# Editing an antibody against a cyclophilin-like protein

The starting design is an antibody Fv that sits across several strands and loops of a cyclophilin-like domain-containing protein from Pseudomonadota. All structures and changes in binding here are predictions, not measurements.

Target: MKQKCTLPLLALIFISTFSLSEAKTVKIKITLESTTGQQSHTATLEDNPTAQALLAQLPLTLKAENYGGIEKIAYLPQKLPDSPSHNGNFAPKAGDVTYYAPWGNLALFHGSTKPANGLVYLGRFASEFRPSATANQIRIERIE

Starting design: VH: QITLKESGPTLVKPTQTLTLTCTFSGFSLDEYRLKISWIRQPPGKALEWLASIFSEDDKEYNPSLKSRLTVTKDTSKNQVVLTMTNMDPVDTATYYCARTDGNTPDYWGQGTLVTVSS VL: DIQMTQSPSSLSTSVGDRVTITCRASQDIGGMLAWYQQKPGKAPKLLIYDASTLHSGVASRFSGSGSGTDFTFTISSLQPEDVATYFCQQSRTAPVTFGQGTKLEIK

Backbone model:
């Protein structure tokens, strides 16, 4: 005997065809050159304004210098814009790829230190980073 | 209150070794990019950087003087020590220690005049 | 090493005058330049870093500008207490180097 037909409530869930562009991580290769040879390392960068501005300058060949016994640094030809969400809110550690805004340099950490205002996190090396103390040049290039 | 003060001999004979101590207060050497630098000024001449030392005992030396310089620290006493060997009359200068942020000395001690003469 | 050359070597002017001192680096240092004031028998005092940024507690009559190799230090209105020697310093690379100084006097 009689079945009740209930009309299904049509919830129009528009599955947005607008895919939010997912944050895309980008890989770079950093090659350190010294009198005894070269070392190459792959790093994955964050999707932040500072990292994007660095990528826009690639490829780069820069003088590399030691700083403080825990960093290999290289000054950029142009300063990068800030990324407030990644500035000064982390303790640098070995393998971190960073930018120090007050001096306009990349800072590639092979040791640890305290958080610092003006130090912007860019990403990390995929493997252990032990730069030669005599490495005096870096090449930086994007990897797809 | 950031302060630094140099102490040591004011008169040294040629060939002797100079030892100067920097005593500091009002800051910690373990802050990022801070170091203690030794800088000298011969009478009427430009300042010349000699050496720097970080909290992790990493050291930097002026290449022209590196063979004569040693810098060490004692963090329990807030002291840094400069040693310079084989002093010569041309080394007569006022010697300063300075707190240095990156490569910029931002607070200086009063300085000590060291005269090298026979 | 990066050589730092100042001009003039000495300057004599009147209270209230504008003072201009220049500094030239032997190679591109970006904006990595500091200015110091040194009074007779005293240690240098940092006035300006990064070419144009005033150090804490420094009077606003002091200013700096420039980038690359050419830099300018200005006192907008000279005061009696500004009698000193002024030095530039490059902070780009070790060994850090200083200008020879500019001696400023009041007429």
């Amino acid at each position: 005997m009689k079945q009740k037909c209930t009309l299904p409530l049509l919830a129009l869930i528009f599955i947005s065809t607008f895919s939010l562009s997912e944050a895309k991580t980008v890989k770079i290769k950093i090659t350190l050159e010294s009198t005894t040879g070269q070392q190459s390392h792959t790093a994955t960068l964050e999707d932040n304004p500072t990292a994007q501005a660095l990528l826009a300058q690639l490829p780069l060949t820069l003088k590399a210098e030691n700083y403080g016994g825990i960093e290999k640094i290289a000054y950029l030809p142009q300063k990068l814009p800030d990324s407030p969400s990644h500035n000064g809110n982390f303790a640098p550690k070995a393998g971190d790829v960073t930018y120090y805004a007050p001096w306009g340099n990349l800072a590639l950490f092979h040791g640890s230190t305290k958080p610092a205002n003006g130090l912007v996190y860019l990403g990390r090396f995929a493997s252990e980073f032990r730069p030669s103390a005599t490495a005096n040049q870096i090449r930086i290039e994007r990897i797809e | 209150q950031i302060t630094l003060k140099e102490s040591g001999p004011t008169l040294v004979k040629p060939t002797q070794t100079l030892t100067l101590t920097c005593t500091f207060s009002g800051f910690s050497l373990d802050e990022y990019r801070l170091k203690i630098s030794w800088i000298r000024q011969p009478p009427g001449k430009a300042l010349e950087w000699l050496a720097s030392i970080f909290s992790e005992d990493d050291k930097e030396y002026n290449p022209s003087l590196k063979s004569r310089l040693t810098v060490t620290k004692d963090t329990s006493k807030n002291q840094v020590v400069l040693t310079m060997t084989n002093m010569d009359p041309v080394d007569t200068a006022t010697y300063y220690c300075a707190r240095t942020d990156g490569n910029t000395p931002d607070y200086w001690g009063q300085g000590t005049l060291v005269t090298v003469s026979s | 090493d990066i050589q730092m050359t100042q001009s003039p070597s000495s300057l004599s002017t009147s209270v209230g005058d504008r003072v201009t001192i220049t500094c030239r680096a032997s190679q591109d240092i970006g904006g990595m330049l500091a200015w110091y004031q040194q009074k007779p028998g005293k240690a240098p005092k940092l006035l300006i870093y990064d070419a144009s940024t005033l150090h804490s507690g420094v009077a606003s009559r002091f200013s700096g500008s420039g980038s690359g190799t050419d830099f300018t230090f200005t006192i907008s209105s000279l005061q009696p207490e500004d009698v000193a020697t002024y030095f530039c310093q490059q902070s780009r690379t070790a060994p850090v180097t200083f200008g020879q100084g500019t001696k400023l006097e009041i007429k």

H: and L: mark heavy- and light-chain residues, and unprefixed residues belong to the target. Numbering runs sequentially along each chain.

From CDR-H1, H:Tyr32 nestles among largely hydrophobic side chains, while H:Arg33 pairs with Glu71. CDR-H2 lies along Tyr67, Gly68 and Gly69, and the light chain meets Glu65, Tyr75 and Trp103. Each design is made from, and compared with, the best so far, called the baseline.

## 1. H:Phe54Tyr and H:Gly102Tyr

H:Phe54 rests on Tyr67 and Gly68, while H:Gly102 in CDR-H3 grazes Tyr67 and Trp103. With tyrosine at both, the design is predicted to bind much more weakly. No reliable pose emerges, so the added hydroxyl and the added ring cannot be judged separately.

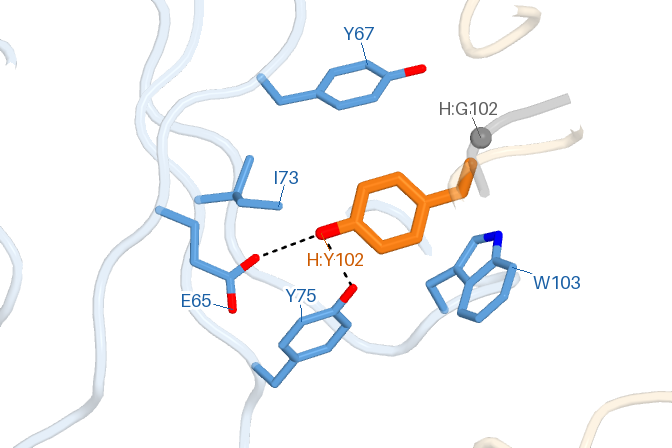
H:Gly102Tyr near Tyr67 and Trp103, with the old side chain gray, the new one orange and target residues blue. These views use one predicted model apiece and draw its polar contacts as dashes; the description keeps to bonds found in a majority of the models.

## 2. H:Gly102Leu and L:Arg92Phe

Leucine replaces the same glycine, and phenylalanine replaces the CDR-L3 arginine that forms a salt bridge with Glu65 and leans on Tyr75. The modelled interface deteriorates sharply. The pose is uncertain, though losing the charge pair is a plausible cost.

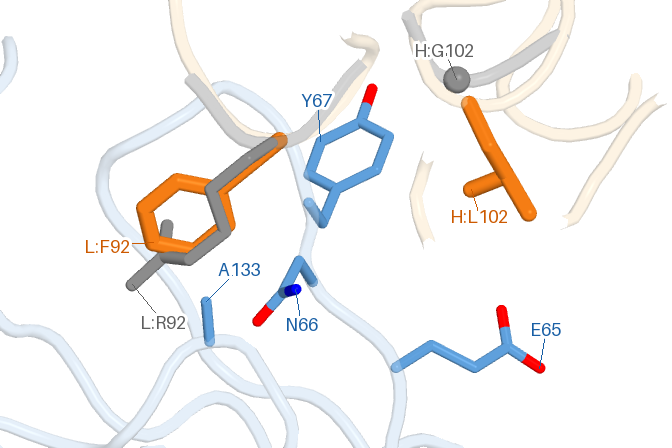
L:Arg92Phe and H:Gly102Leu near Glu65 and Tyr67, with the old binder laid onto the new pose.

## 3. L:Gly31Phe

L:Gly31 in CDR-L1 has no lasting contact with the target. Giving it an aromatic ring weakens predicted binding. The antibody cannot be placed reliably, so contacts offer no explanation.

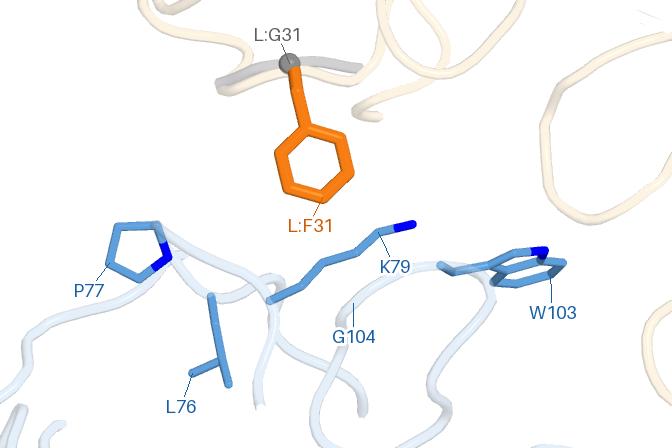
L:Gly31Phe near Lys79 and Trp103, with the old binder superimposed on the new pose.

## 4. H:Asp58Ser

H:Asp58 in CDR-H2 lies against Gly68 and Gly69, hydrogen-bonding to the Gly69 backbone. The serine version is predicted to bind much more tightly and becomes the baseline. Serine keeps that bond and the Gly68 contact, and H:Glu56 gains its own bond to the Gly69 backbone. A small, neutral hydroxyl may suit this loop because it costs less to strip of water than a carboxylate.

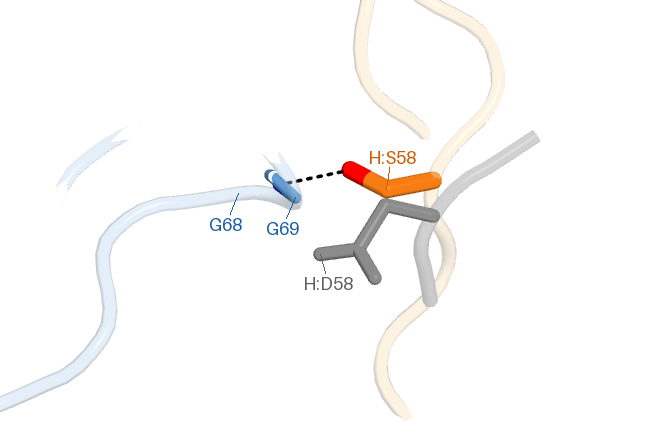
H:Asp58Ser beside Gly68 and Gly69.

## 5. H:Arg33Glu and H:Phe54Tyr

One edit reverses the charge of H:Arg33, which pairs with Glu71 and touches Tyr67 and Tyr100. The other adds a hydroxyl to the ring covering Tyr67 and Gly68. Predicted binding is far weaker, with no dependable pose. Repulsion from Glu71 could contribute, but neither edit is isolated.

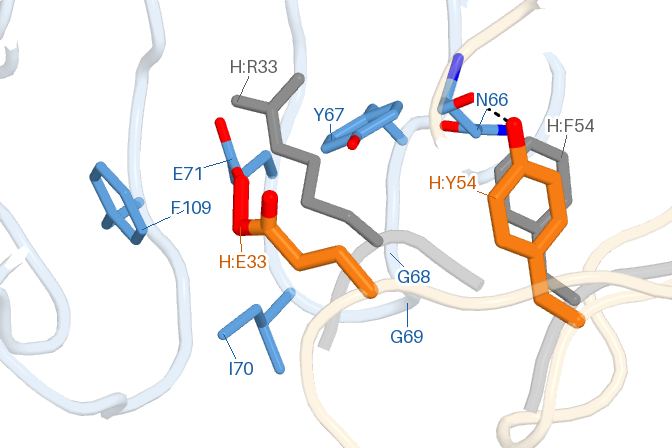
H:Arg33Glu and H:Phe54Tyr near Tyr67, Gly68 and Glu71, with the old binder laid onto the new pose.

## 6. H:Phe54Met

Here only the ring on Tyr67 and Gly68 changes, becoming a flexible hydrophobic chain. The modelled interface deteriorates greatly. Without a trustworthy pose the reason is tentative, but a flat ring may fit this patch in a way methionine cannot.

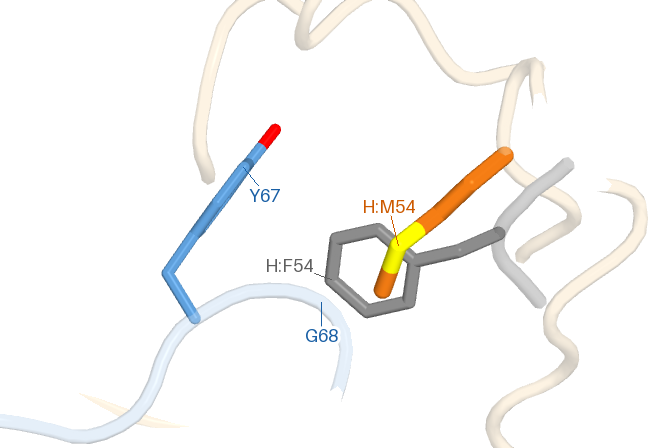
H:Phe54Met beside Tyr67 and Gly68.

## 7. H:Ser28Glu and L:Gly31Phe

Neither H:Ser28 in CDR-H1 nor L:Gly31 touches the target consistently. With both edited, the modelled interface improves, making this the baseline. L:Phe31 now lies against Lys79, while H:Glu28 finds no stable partner. The same phenylalanine alone was unfavorable in design 3, so its effect may depend on H:Ser58 or H:Glu28, or the glutamate may help indirectly.

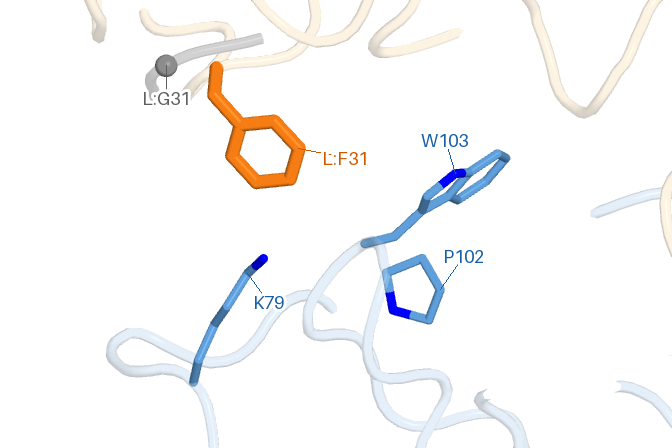
L:Gly31Phe with Lys79, Pro102 and Trp103.

## 8. H:Arg33Gln and H:Ser58Tyr

In the baseline, H:Arg33 contacts Tyr67, Tyr100 and Trp103, pairs with Glu71 and hydrogen-bonds to Asn105, while H:Ser58 holds the glycine loop. Replacing both is predicted to weaken binding greatly. The antibody adopts a different pose: H:Gln33 touches Tyr67 and Ile70 and bonds to Glu71, and H:Tyr58 meets Lys114. Tyrosine may be too bulky for serine's place, though either edit could drive the move.

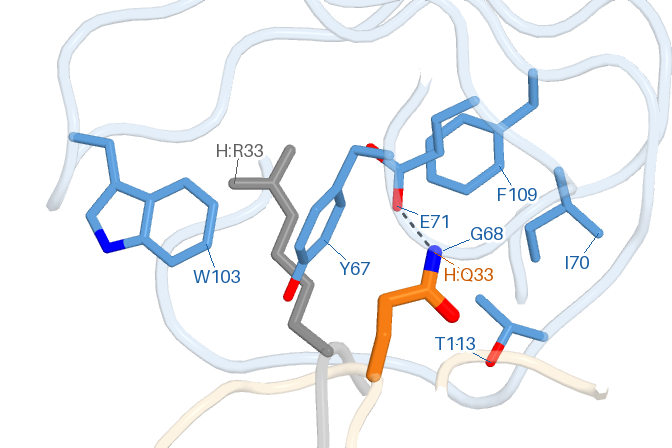
H:Arg33Gln with Tyr67, Ile70 and Glu71.

## 9. H:Arg33Val

A short, branched side chain replaces the arginine that reaches past the aromatic residues to Glu71. This design is predicted to bind far more weakly. Valine keeps the backbone hydrogen bond to Tyr67 and touches Tyr100 and Trp103, but loses the Tyr67 packing and both polar side-chain links. H:Gly102 also loses a backbone bond to Tyr67, and L:Met32 leaves Trp103. Valine seems too short to support this cluster.

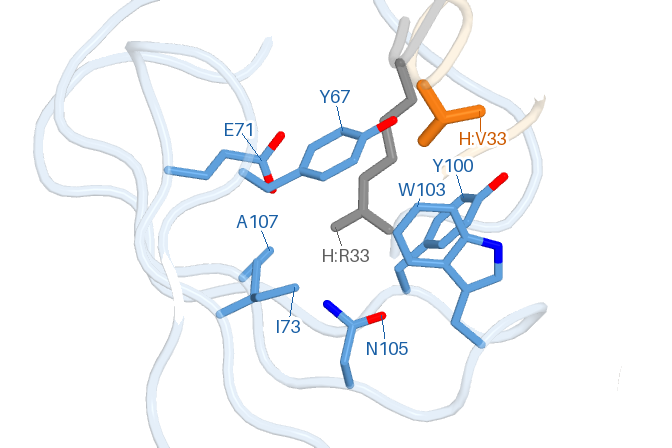
H:Arg33Val among Tyr67, Glu71, Tyr100 and Trp103.

## 10. H:Asp30Glu and H:Tyr32Arg

H:Asp30 in CDR-H1 forms a salt bridge with Lys114. H:Tyr32 hydrogen-bonds to Glu71 in a pocket lined by Tyr100, Phe109, Thr113, Ala116 and Leu119. After both edits, the modelled interface deteriorates badly, and no pose can be trusted. Arginine probably suits the pocket's nonpolar walls poorly, although the longer acid may also matter.

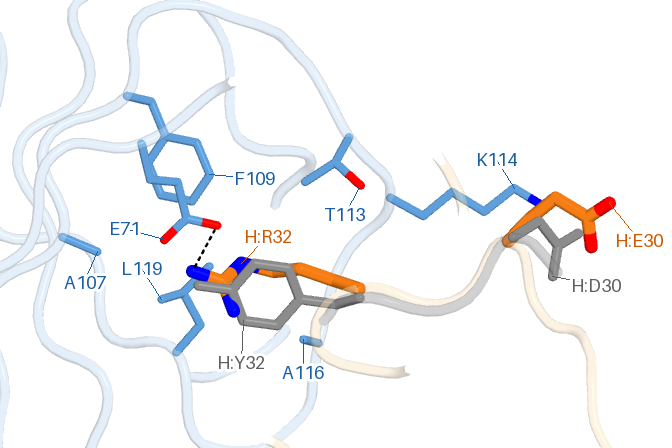
H:Tyr32Arg and H:Asp30Glu with Glu71, Phe109, Lys114 and Leu119.

## 11. H:Arg33Lys

This edit keeps the positive charge of Glu71's partner but trades its broad guanidinium group for an amine. Binding is predicted to be weaker. Lysine retains the backbone bond and all three aromatic contacts, yet engages neither Glu71 nor Asn105. Charge alone apparently cannot reproduce arginine's geometry, while the preserved packing may explain why lysine costs less than valine.

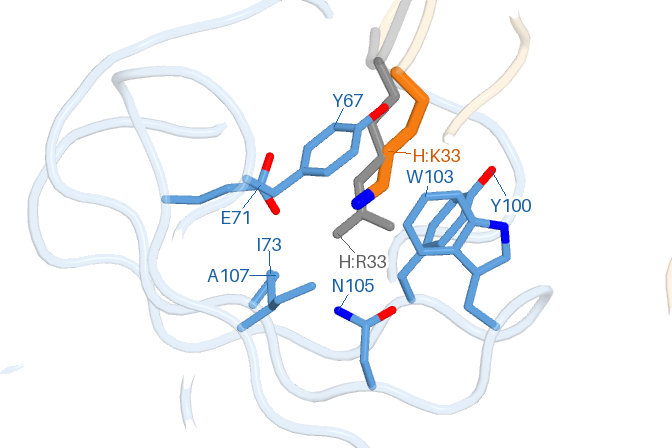
H:Arg33Lys with Tyr67, Glu71, Trp103 and Asn105.

## 12. H:Glu56Gln and L:Met32Leu

H:Glu56 in CDR-H2 bonds to the Gly69 backbone and touches Ile70, and L:Met32 in CDR-L1 spans Tyr75 and Trp103. These two conservative edits give much weaker predicted binding. The hydrogen bonds from H:Gln56 and H:Ser58 move to Gly68, and leucine reaches only Tyr75. Either the shifted bonding or the lost tryptophan contact could be responsible.

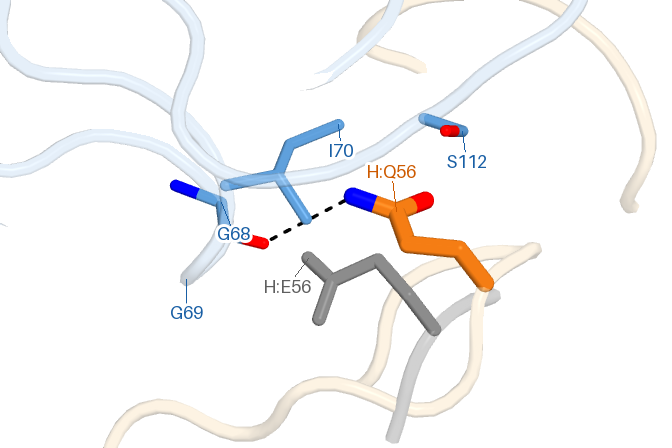
H:Glu56Gln beside Gly68, Gly69 and Ile70.

## 13. H:Gly102Phe

H:Gly102 contributes a backbone hydrogen bond to Tyr67. With phenylalanine there, predicted binding is essentially unchanged, and the baseline stays. The bond survives and the ring meets Tyr67, Ile73 and Trp103, but H:Arg33 loses touch with Trp103. There is room for a ring, then, though its gains may be offset next door.

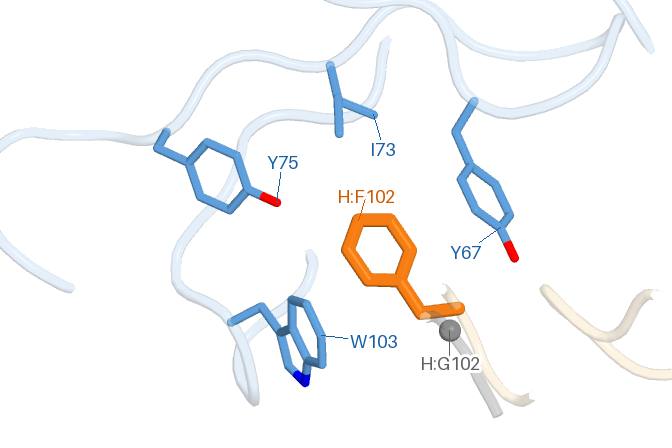
H:Gly102Phe with Tyr67, Ile73 and Trp103.

## 14. L:Phe31Leu and L:Arg92Thr

L:Phe31 rests on Lys79, while L:Arg92 pairs with Glu65 and holds Tyr75 through packing and a backbone hydrogen bond. When both shrink, the modelled interface deteriorates severely. Leucine has no persistent contact, threonine only brushes Glu65, and L:Met32 loses Trp103. As in design 2, the missing salt bridge is a suspect, but it is not tested alone.

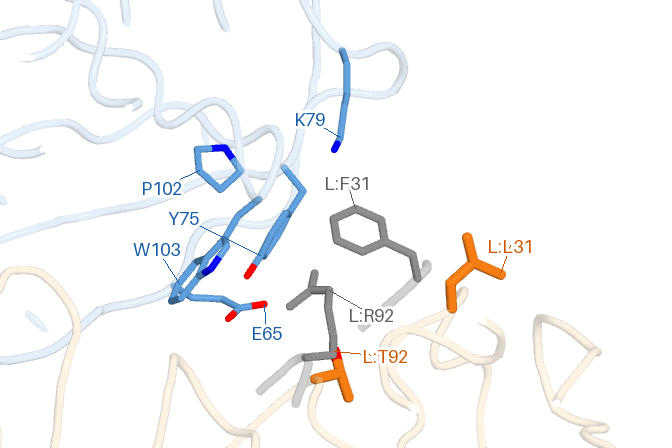
L:Arg92Thr and L:Phe31Leu with Glu65, Tyr75 and Lys79.

## 15. H:Tyr32Ala and H:Asn103Pro

H:Tyr32 fills the pocket beside Glu71, whereas H:Asn103 in CDR-H3 just skims Tyr67 and Trp103. The edited antibody is predicted to bind much more weakly. Alanine scarcely reaches the target, and the H:Arg33–Trp103 and L:Phe31–Lys79 contacts disappear. Proline meets Trp103, H:Asp101 bonds to Tyr100 and L:Asp50 pairs with Lys79, but these gains probably cannot repay an emptied pocket.

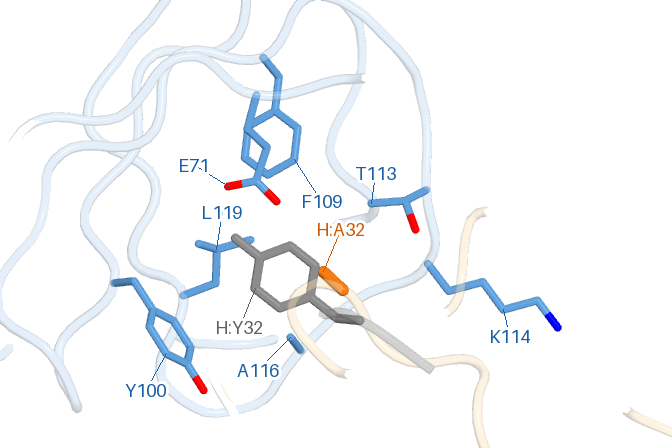
H:Tyr32Ala with Glu71, Tyr100, Phe109 and Leu119.

## 16. H:Tyr32Met and H:Gly102Val

Methionine replaces the pocket tyrosine, and valine replaces the glycine bonded to Tyr67. Predicted binding weakens greatly. Methionine keeps Thr113, Ala116 and Leu119 but misses Glu71, Tyr100 and Phe109. Valine touches Tyr67, Tyr100 and Trp103 without the backbone bond, and neighboring contacts rearrange. The pocket likely needs more than hydrophobic bulk, though valine may share the blame.

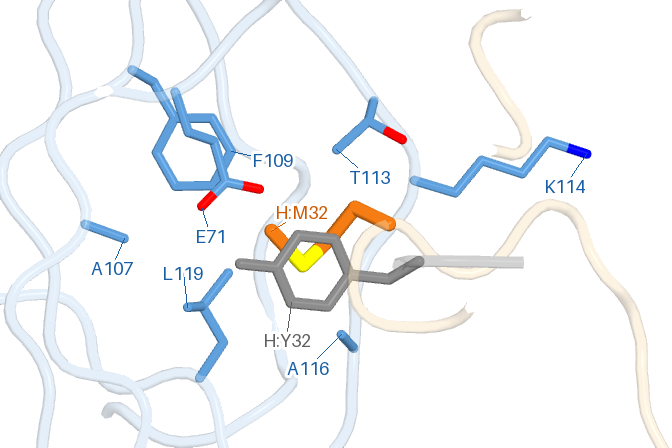
H:Tyr32Met with Glu71, Phe109, Thr113 and Leu119.

## 17. H:Arg33Met and L:Gly30Arg

H:Arg33 links the three aromatic residues with Glu71 and Asn105, while L:Gly30 in CDR-L1 has no regular partner. The modelled interface improves, and both edits are kept. Methionine preserves the aromatic packing without the polar bonds, and L:Arg30 lies on Tyr75 and bonds to the Trp103 backbone. H:Glu60 gains a bond to the Gly68 backbone, while the H:Asp30–Lys114 salt bridge and H:Glu56–Gly69 bond are lost. The new contacts may outweigh these losses, but neither edit can be credited alone.

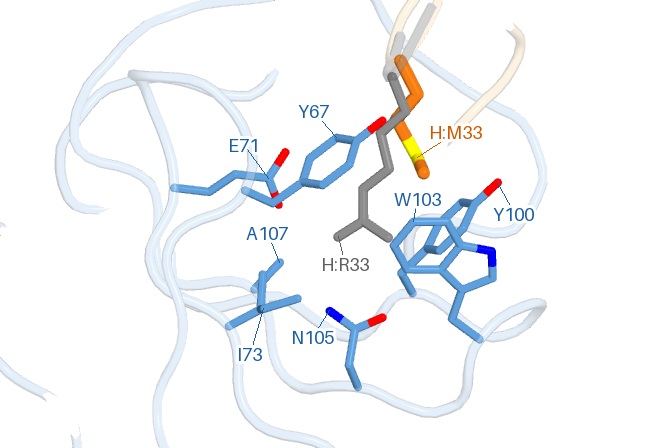
H:Arg33Met among Tyr67, Glu71, Tyr100 and Trp103.

## The final design and what the target wants

Design 17 is the best overall, carrying H:Ser28Glu, H:Arg33Met, H:Asp58Ser, L:Gly30Arg and L:Gly31Phe. Its interface is modelled with confidence, and it is predicted to bind far more tightly than the start.

Final design: VH: QITLKESGPTLVKPTQTLTLTCTFSGFELDEYMLKISWIRQPPGKALEWLASIFSEDSKEYNPSLKSRLTVTKDTSKNQVVLTMTNMDPVDTATYYCARTDGNTPDYWGQGTLVTVSS VL: DIQMTQSPSSLSTSVGDRVTITCRASQDIRFMLAWYQQKPGKAPKLLIYDASTLHSGVASRFSGSGSGTDFTFTISSLQPEDVATYFCQQSRTAPVTFGQGTKLEIK

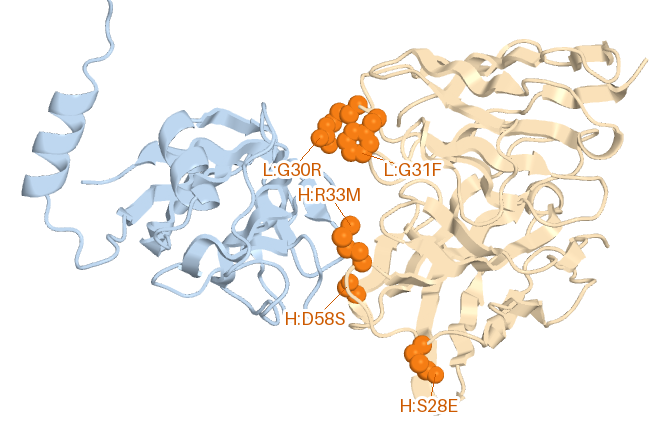
The final complex, with the target pale blue, the binder pale orange and side chains that differ from the start as orange spheres.

The predictions favor keeping H:Tyr32, whose ring fills the pocket and whose hydroxyl can bond to Glu71, although its replacements all came with second edits. They also favor a long side chain across Tyr67, Tyr100 and Trp103: H:Arg33, or H:Met33 when accompanied by L:Arg30. Along Tyr67 and the glycine loop, they favor the flat H:Phe54 and the small, neutral H:Ser58, the one gain traced to a single edit. On the light chain, the best model covers Tyr75 and Trp103 with L:Arg30 and L:Met32 and pairs L:Arg92 with Glu65.

The models argue most directly against valine or lysine in place of H:Arg33 and methionine in place of H:Phe54. Paired edits also caution against emptying the tyrosine pocket, crowding the glycine loop or removing the charge facing Glu65. Extra contact need not help, since a ring in place of H:Gly102 brings no predicted gain.